# Mutating a nanobody against TPRKB

The target was the EKC/KEOPS complex subunit TPRKB from a mollusc.

Target sequence: MAAKTINNEIYPDSTITLALFRDVDNTKEIRQCVMDGQFEAAILKSSMIVDPFQVVIAANKAVHQSRVTKTMTKNVHTEILYNLSPTKNISDSFRKFGAGDNDTSVFIAIIDDADHKTFNIVKKTVNGKLVDVNEVSELTDLVAVKKIYKLTDEEMKRSPLDSIVTRIAAKDIMTV

Starting nanobody, numbered sequentially along the chain: EVQLVESGGGLVQAGGSLRLSCVASGIRIGNGALAWYRQPPGNERDWVATIFDEKLQYADSVKGRFTVSRDNAKNTLYLQMNSLEPEDTATYYCWDNFRRIWGQGTLVTVSS

Predicted structure:
């Protein structure tokens, strides 16, 4: 399975590359590689993602924020984690949406990696199995998602994805 | 070995103040993302405050009463808690976001 690369609709010179790994046994090492600057990527908690589009929306927002110098965090990849969160709580956003040390799956997002230079380093680093990104729905912890996004029973029944995307978008607007 | 050690908890009357400390060893806390969390009895661990570079953030329930700060020379994160209420009773933990480590916690009990 190859990584999935999507063009940004607003900034056509920008891309997002998505990858999902299962059976991962070295998540702490992967996060340390990012912390050490070996590569730049968002290492996301798969159980908090209902659909790859959720990540696309958060990433597109991060690219915009980076272009207009309004990021809340240090770089565009950490901004993805912040944007996935329904709140403006930076440390809680990182804790709840970033992959944990014992996670056995990771959802990877890489900005501007159309040539897969970064993805090839990630693939070499991750000790796990690359799978189709749409398999993330099998990994979702819907109880945690409902709780953290504060989704109603109706929203869960109708479309958790649509409700989550609305919360991600509304968070930025509500700063006024 | 990397450790965070909280101190300064105790029993205090409502309306009182406490200052919590979180001393780091084996790392320098620098400008990293550091936070205080608290776990009320029988409840989940809740976010209280974050310091990240120059940005300070607070949970709504503590805004105006609590102040987070850091002293890089002492490698220490602080939480000044004023106007304490019984609802503030909890074990308080410091958290290093990038290293994903917790301290052992310090208990704060606020009596009416």
């Amino acid at each position: 399975m190859a990584a999935k690369t999507i063009n940004n609709e607003i900034y056509p010179d920008s891309t997002i590359t998505l990858a999902l790994f299962r059976d991962v046994d070295n998540t702490k090492e992967i996060r340390q590689c990012v912390m050490d600057g070996q590569f730049e990527a968002a290492i996301l908690k798969s159980s908090m993602i209902v659909d790859p589009f959720q990540v696309v929306i958060a990433a597109n927002k991060a690219v915009h924020q980076s272009r207009v110098t309004k990021t809340m965090t240090k770089n565009v990849h950490t901004e993805i984690l912040y944007n996935l969160s329904p709140t403006k709580n930076i440390s809680d956003s990182f804790r709840k949406f970033g992959a944990g040390d014992n996670d056995t799956s990771v959802f990877i997002a890489i900005i501007d990696d159309a040539d897969h230079k970064t993805f090839n380093i990630v693939k070499k680093t991750v000790n796990g199995k690359l799978v189709d990104v749409n398999e993330v729905s099998e990994l979702t912890d819907l109880v945690a998602v409902k709780k953290i996004y504060k989704l109603t029973d109706e929203e869960m029944k109708r479309s958790p994805l649509d409700s989550i995307v609305t919360r991600i978008a509304a968070k930025d607007i509500m700063t006024v | 070995e990397v450790q965070l050690v909280e101190s300064g908890g105790g029993l205090v009357q409502a309306g009182g103040s406490l200052r919590l400390s979180c001393v780091a060893s084996g790392i320098r806390i620098g400008n990293g993302a550091l936070a205080w969390y608290r776990q009320p009895p029988g409840n989940e661990r809740d976010w209280v405050a974050t310091i990240f570079d120059e940005k300070l953030q607070y949970a709504d329930s503590v805004k105006g009463r609590f102040t987070v700060s850091r002293d890089n020379a002492k490698n220490t994160l602080y939480l000044q808690m004023n106007s304490l209420e019984p609802e503030d009773t909890a074990t308080y933990y410091c958290w290093d976001n990038f290293r994903r480590i917790w301290g052992q916690g310090t208990l704060v009990t606020v009596s009416s």

All structures and binding effects described here were predicted by computer, and none was measured.

## N97H

The first mutation put histidine in place of N97, a residue in the nanobody's CDR3 loop that lay against the target's F94. The mutant ranked worse than the starting design, which remained the parent. It could not be placed reliably on the target, but a rigid, polar ring may have fitted poorly beside F94.

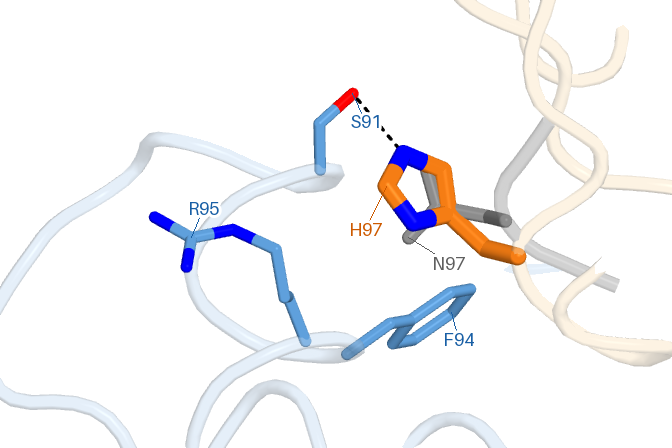
N97H near the target's S91, F94 and R95, with the old side chain in gray, the new one in orange and target residues in blue. Each close-up shows one of several predicted models, with close polar atoms joined by dashes; some don't hold up in repeat predictions, and the text doesn't count them.

## D53R

In CDR2, D53 formed a salt bridge with the target's K74, and D53R reversed its charge. This mutant ranked far lower than the parent. Its position on the target was uncertain, though repulsion between arginine and lysine is a plausible explanation.

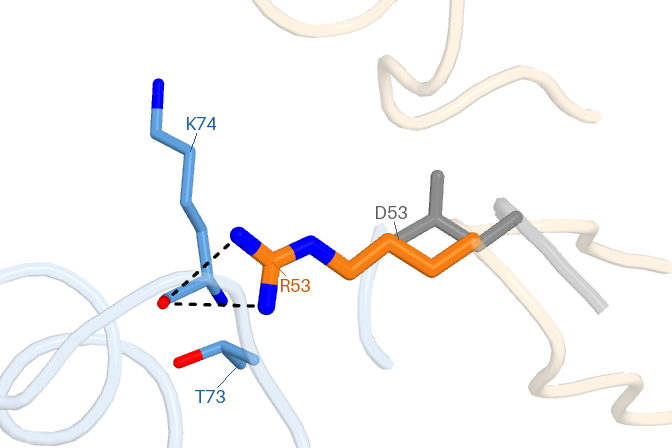
D53R beside the target's T73 and K74.

## F52W and F98W

Two of the nanobody's phenylalanines became tryptophans. F52 had touched the target's T73, K74 and I90, while F98 had rested on M35 and F94 and hydrogen-bonded to R31 through its backbone. The pair ranked far worse, and no dependable complex emerged. The larger rings may have crowded the interface, but either mutation could have been responsible.

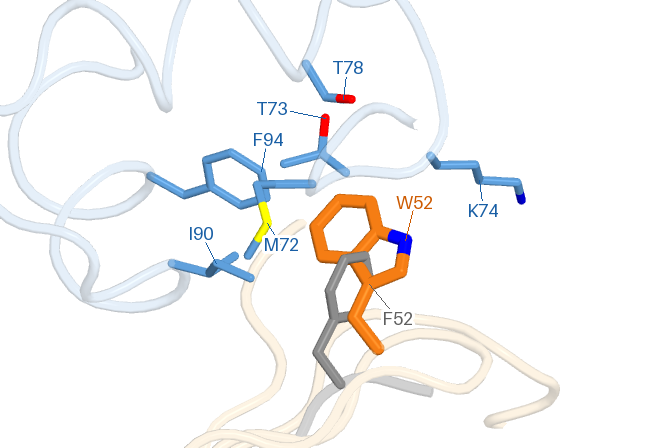
F52W among the target's T73, K74, I90 and F94.

## W95H

The nanobody's W95, in CDR3, lay against the target's R95. Replacing it with histidine gave a mutant that ranked lower and had no clear binding geometry. Tryptophan's broad, electron-rich ring is a good partner for arginine, and the smaller histidine probably made a poor substitute.

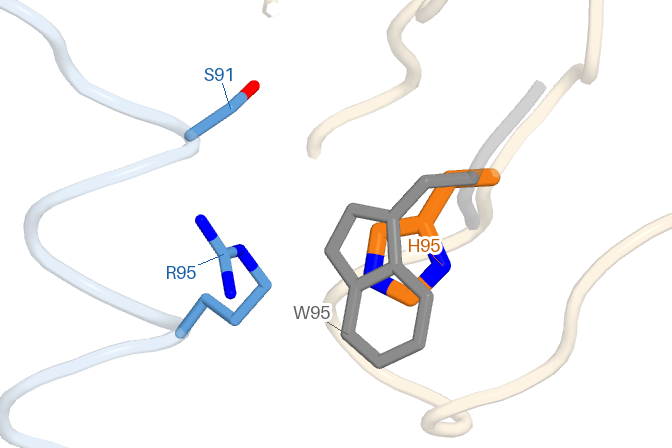
W95H next to the target's S91 and R95.

## F98S

F98S exchanged the CDR3 ring that contacted the target's M35 and F94 for a small polar side chain. The result ranked worse than the parent. The model was too uncertain to show new contacts, but serine presumably left that hydrophobic patch uncovered.

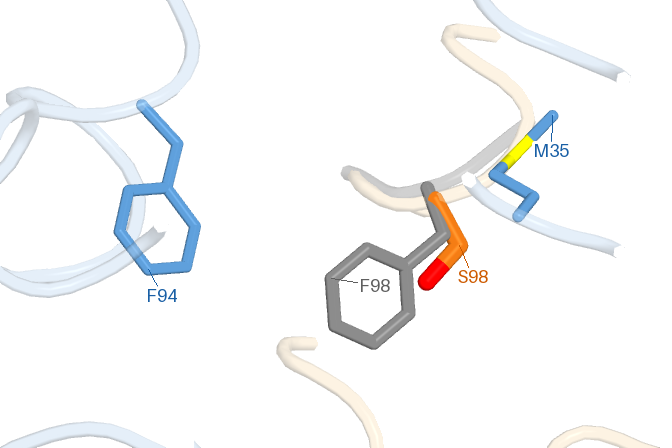
F98S with the target's M35 and F94.

## A35Y

In CDR1, A35 only grazed the target's S91. With tyrosine there, the nanobody ranked far worse and had no well-defined placement. The alanine probably occupied a tight space between the proteins, with too little room for a large ring.

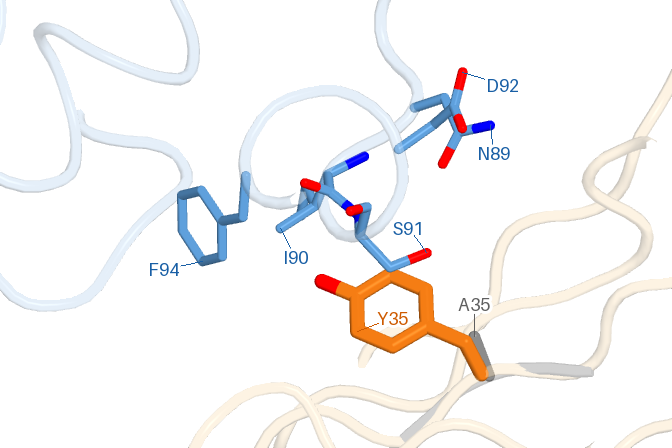
A35Y laid onto the parent's pose, near the target's N89, I90, S91, D92 and F94.

## N97E

N97E put a negative charge where the nanobody's asparagine had touched the target's F94. It ranked far lower than the parent. No contacts could be assigned with confidence, but burying a carboxylate against a hydrophobic ring would be expected to be costly.

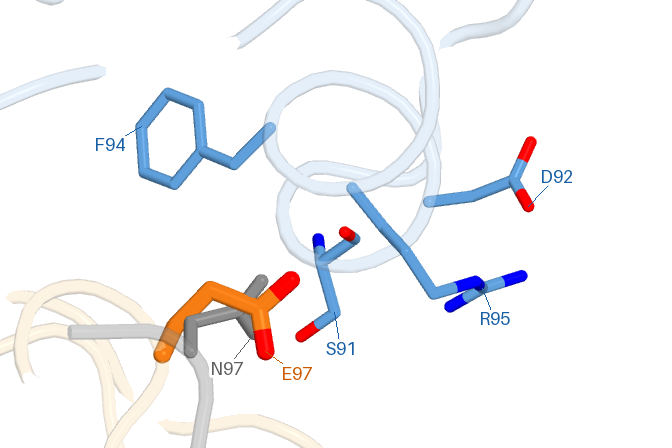
N97E near the target's S91, D92, F94 and R95.

## F52L and R100F

This mutant changed both CDR2 and CDR3. F52 had contacted the target's T73, K74 and I90. R100 had touched the target's R31 and G100 and hydrogen-bonded to the backbone of R95, with its positive charge close to that of R31. Together the mutations ranked far better, and the mutant became the parent.

L52 kept contact with K74 and I90, and F100 settled against the target's R31, R95, G98 and G100. Elsewhere, the nanobody's Y37 touched the target's S91, and N97 hydrogen-bonded to it. F98 reached K74 but lost its backbone bond to R31. Replacing a repelled charge with a flat hydrophobic ring probably helped, although the effects of the two mutations could not be separated.

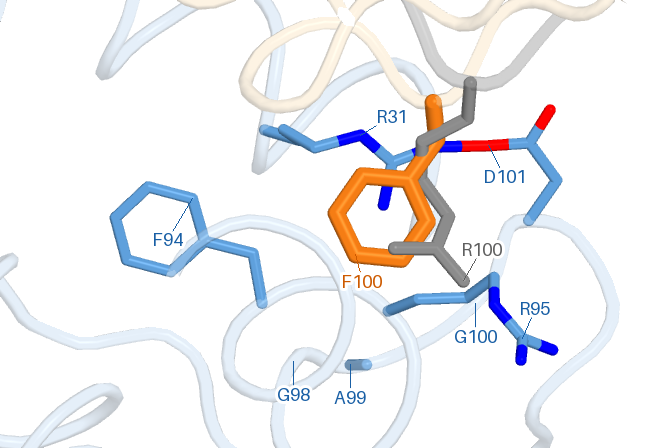
R100F among the target's R31, F94, R95, G98 and G100.

## K55M and W95E

On the new parent, K55 became methionine and W95 became glutamate. The lysine had leaned on the target's M72, and the tryptophan on its R95. This combination ranked far worse and gave no trustworthy structure. Glutamate could in principle pair with arginine, but losing the large ring may have mattered more, as W95H suggested. K55M may also have contributed.

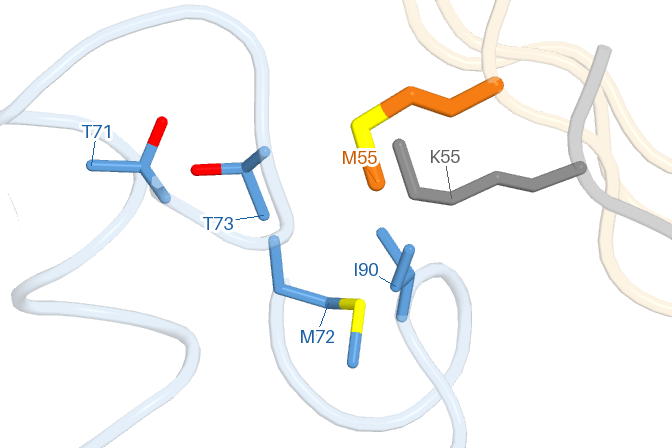
K55M beside the target's T71, M72, T73 and I90.

## F98Y

F98Y added a hydroxyl to the CDR3 ring that sat against the target's M35, K74 and F94. The mutant ranked higher and was carried forward as the parent.

Y98 kept those contacts, reached the target's T78 and hydrogen-bonded to the backbone of K74. It probably gained by anchoring a ring that already fitted. The improvement came even though the nanobody's L52 lost contact with K74, D53 lost its salt bridge, and F100 no longer touched the target's G100. That bridge therefore seemed dispensable, which points to the added arginine as the trouble in D53R.

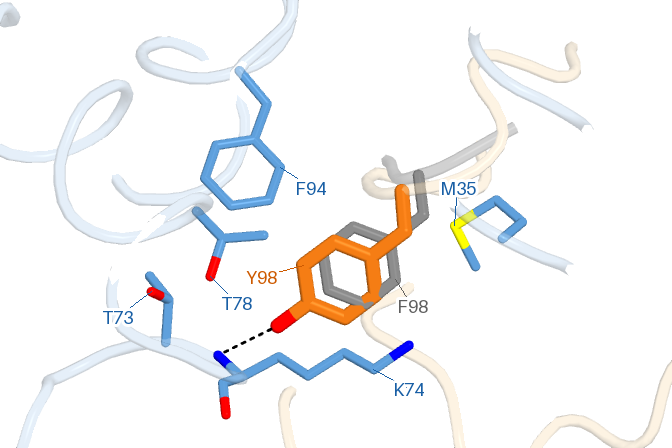
F98Y with the target's M35, K74, T78 and F94.

## F100L

The nanobody's F100 now lay against the target's R31, F94, R95 and G98. When it became leucine, the mutant ranked far lower than the parent.

L100 still touched R31, F94 and G98, but not R95. The nanobody's W95 also lost contact with the target's S91 and F94, while the backbone of R99 gained a hydrogen bond to R31. Hydrophobicity alone was apparently insufficient, and the flat ring may have supported the neighboring packing.

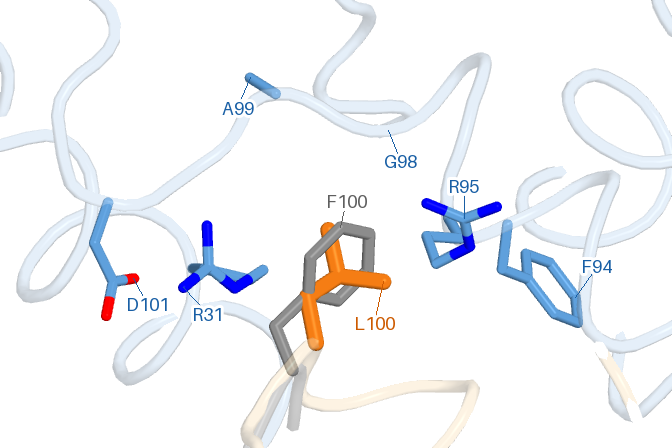
F100L among the target's R31, F94, R95 and G98.

## R99F

R99, in CDR3, rested on the target's M35 and was replaced by phenylalanine. This mutant ranked worse.

F99 contacted the target's Q32 instead. The nanobody's N31 and W47 gained hydrogen bonds to the target's K74 and S91, respectively, and A33 met F94. However, Y37 lost its contact with S91 and its bond to the D92 backbone, and N97 lost its bond to S91. The rearrangement seems to have cost more than it returned.

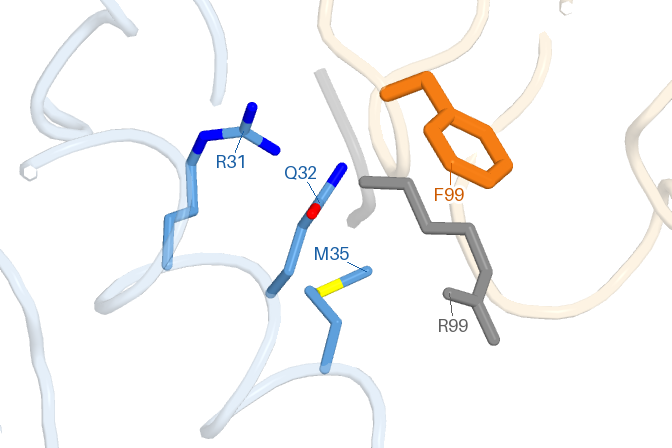
R99F near the target's R31, Q32 and M35.

## N97D and F100M

Both mutations fell in CDR3. N97 had touched the target's S91 and F94 and hydrogen-bonded to S91, while F100 had contacted R31, F94, R95 and G98. The double mutant ranked lower than the parent.

D97 preserved the asparagine's contacts, and M100 traded the target's F94 for A99. The nanobody's N31 gained a backbone bond to K74, but W95 came away from S91 and F94, as it had with F100L. Either the missing ring or the added charge could have explained the decline.

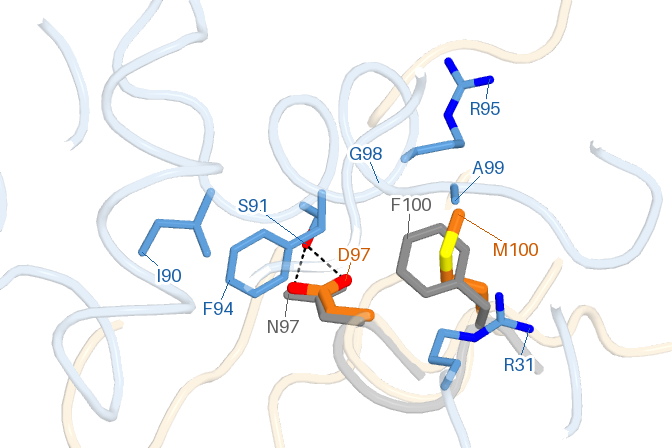
N97D and F100M with the target's R31, S91, F94, R95 and A99.

## Y98I

The nanobody's Y98 touched the target's M35, K74, T78 and F94 and bonded to the K74 backbone. Isoleucine in its place ranked far worse, leaving the arrangement of the complex unresolved. A short, branched side chain could not supply that hydrogen bond and probably could not span the patch.

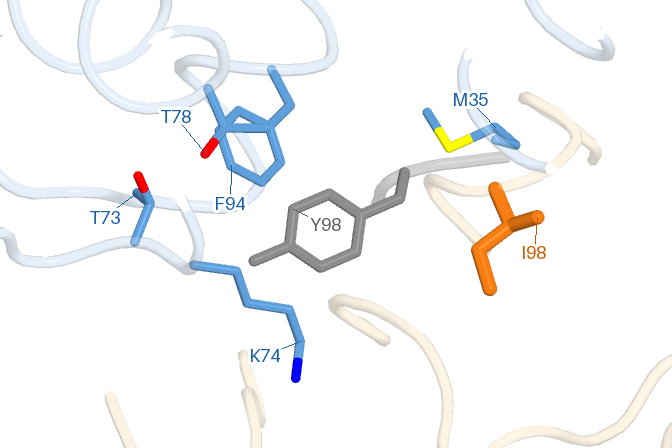
Y98I beside the target's M35, K74, T78 and F94.

## N97M

N97M put a flexible, nonpolar side chain where the nanobody's asparagine had hydrogen-bonded to the target's S91 and touched S91 and F94. It ranked better and became the parent.

M97 gave up the hydrogen bond but kept both packing contacts and extended to the target's I90. The nanobody's W47 gained a hydrogen bond to S91, while Y37 lost contact with that serine. The surface formed by I90 and F94 apparently suited a pliable hydrophobic residue, which would also fit the poorer results with histidine and the acidic side chains.

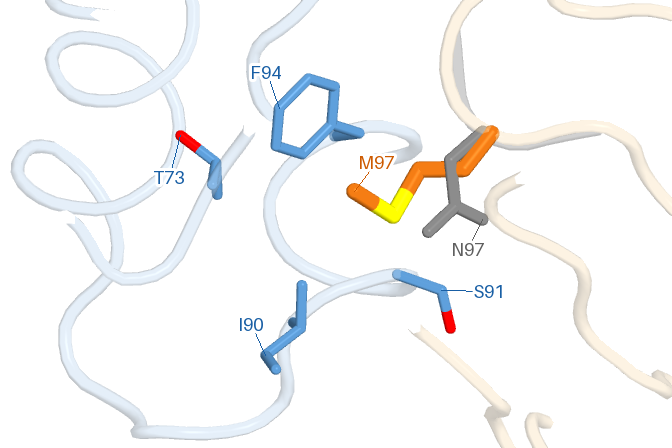
N97M among the target's T73, I90, S91 and F94.

## Q57S

In CDR2, Q57 hydrogen-bonded to the backbone of the target's K88 and I90 and lay against I90. Shortened to serine, it gave a mutant that ranked far lower, with no reliable orientation on the target. Serine can form hydrogen bonds too, but it probably lacked the reach.

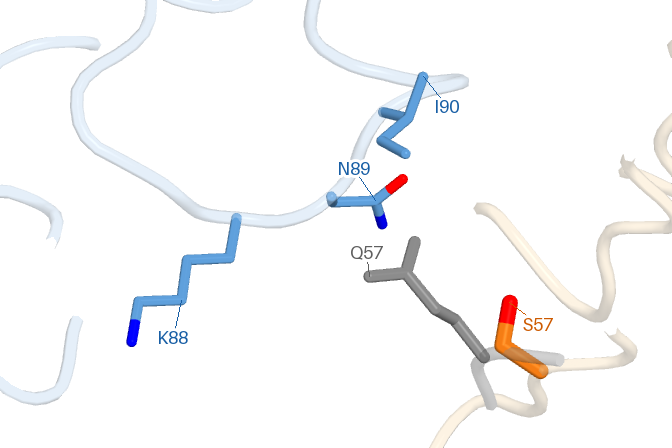
Q57S next to the target's K88, N89 and I90.

## R99F on the M97 parent

R99F was tried again, now with M97 present and with the nanobody's R99 still resting on the target's M35. The mutant ranked far worse than this parent.

F99 only brushed the target's R31 and D101. In CDR2, L52 and D53 regained their interactions with the target's K74, and K55 bonded to the M72 backbone. Meanwhile M97 lost I90, Y37 lost its bond to the D92 backbone, and the nanobody's R45 lost its backbone bond to R95. As before, phenylalanine left M35 and seemed to shift the wider interface unfavorably.

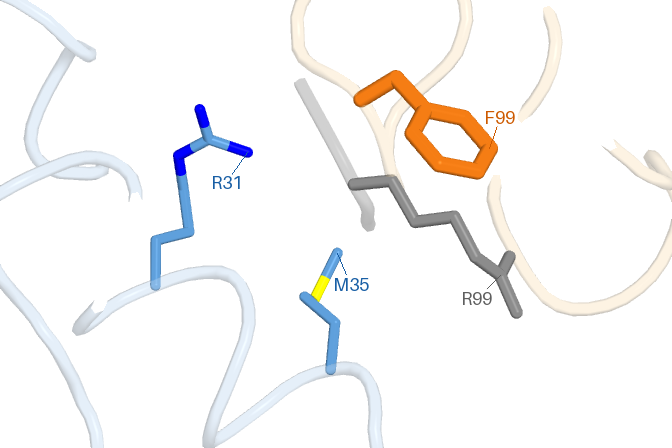
R99F with the target's R31 and M35.

## The design with F52L, N97M, F98Y and R100F

The best design overall was the N97M mutant, which also carried F52L, F98Y and R100F. It ranked far better than the starting nanobody, and its interface was predicted with confidence.

Final sequence: EVQLVESGGGLVQAGGSLRLSCVASGIRIGNGALAWYRQPPGNERDWVATILDEKLQYADSVKGRFTVSRDNAKNTLYLQMNSLEPEDTATYYCWDMYRFIWGQGTLVTVSS

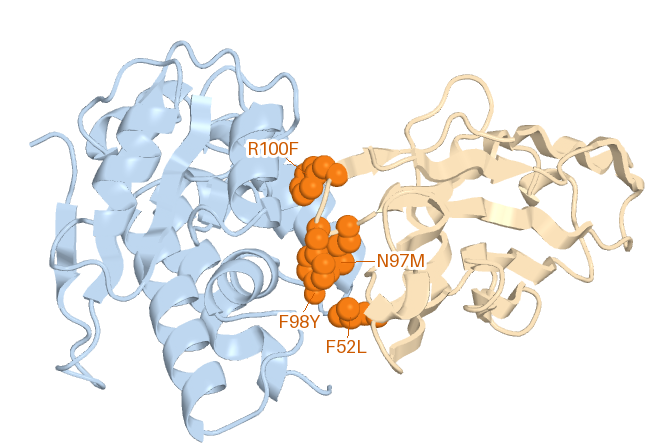
The final complex, with the target in pale blue, the nanobody in pale orange and the side chains that differ from the start as orange spheres.

## What TPRKB wants from a binder

The predictions favored a largely aromatic and hydrophobic CDR3 gathered around the target's F94. That meant tryptophan at 95 against the target's R95, flexible methionine at 97 reaching I90, and phenylalanine at 100 beside R31 and G98. At 98 they favored tyrosine, which covered M35 and T78 while bonding to the K74 backbone. Position 99 did better with arginine than with another ring.

Around this core, the favored design had leucine at 52 against the target's I90, and a glutamine at 57 long enough to reach the backbone of K88 and I90. The nanobody's Y37, W47 and T50 supplied hydrogen bonds to the target's D92 or S91, and E44 paired with K147, although those positions were never varied.

The predictions argued against bulk at nanobody position 35, arginine at 53 facing K74, histidine or negative charge at 97, and removal of the aromatic side chains at 95, 98 or 100. Enlarging both 52 and 98 to tryptophan was also disfavored, suggesting that each ring needs to match the space available.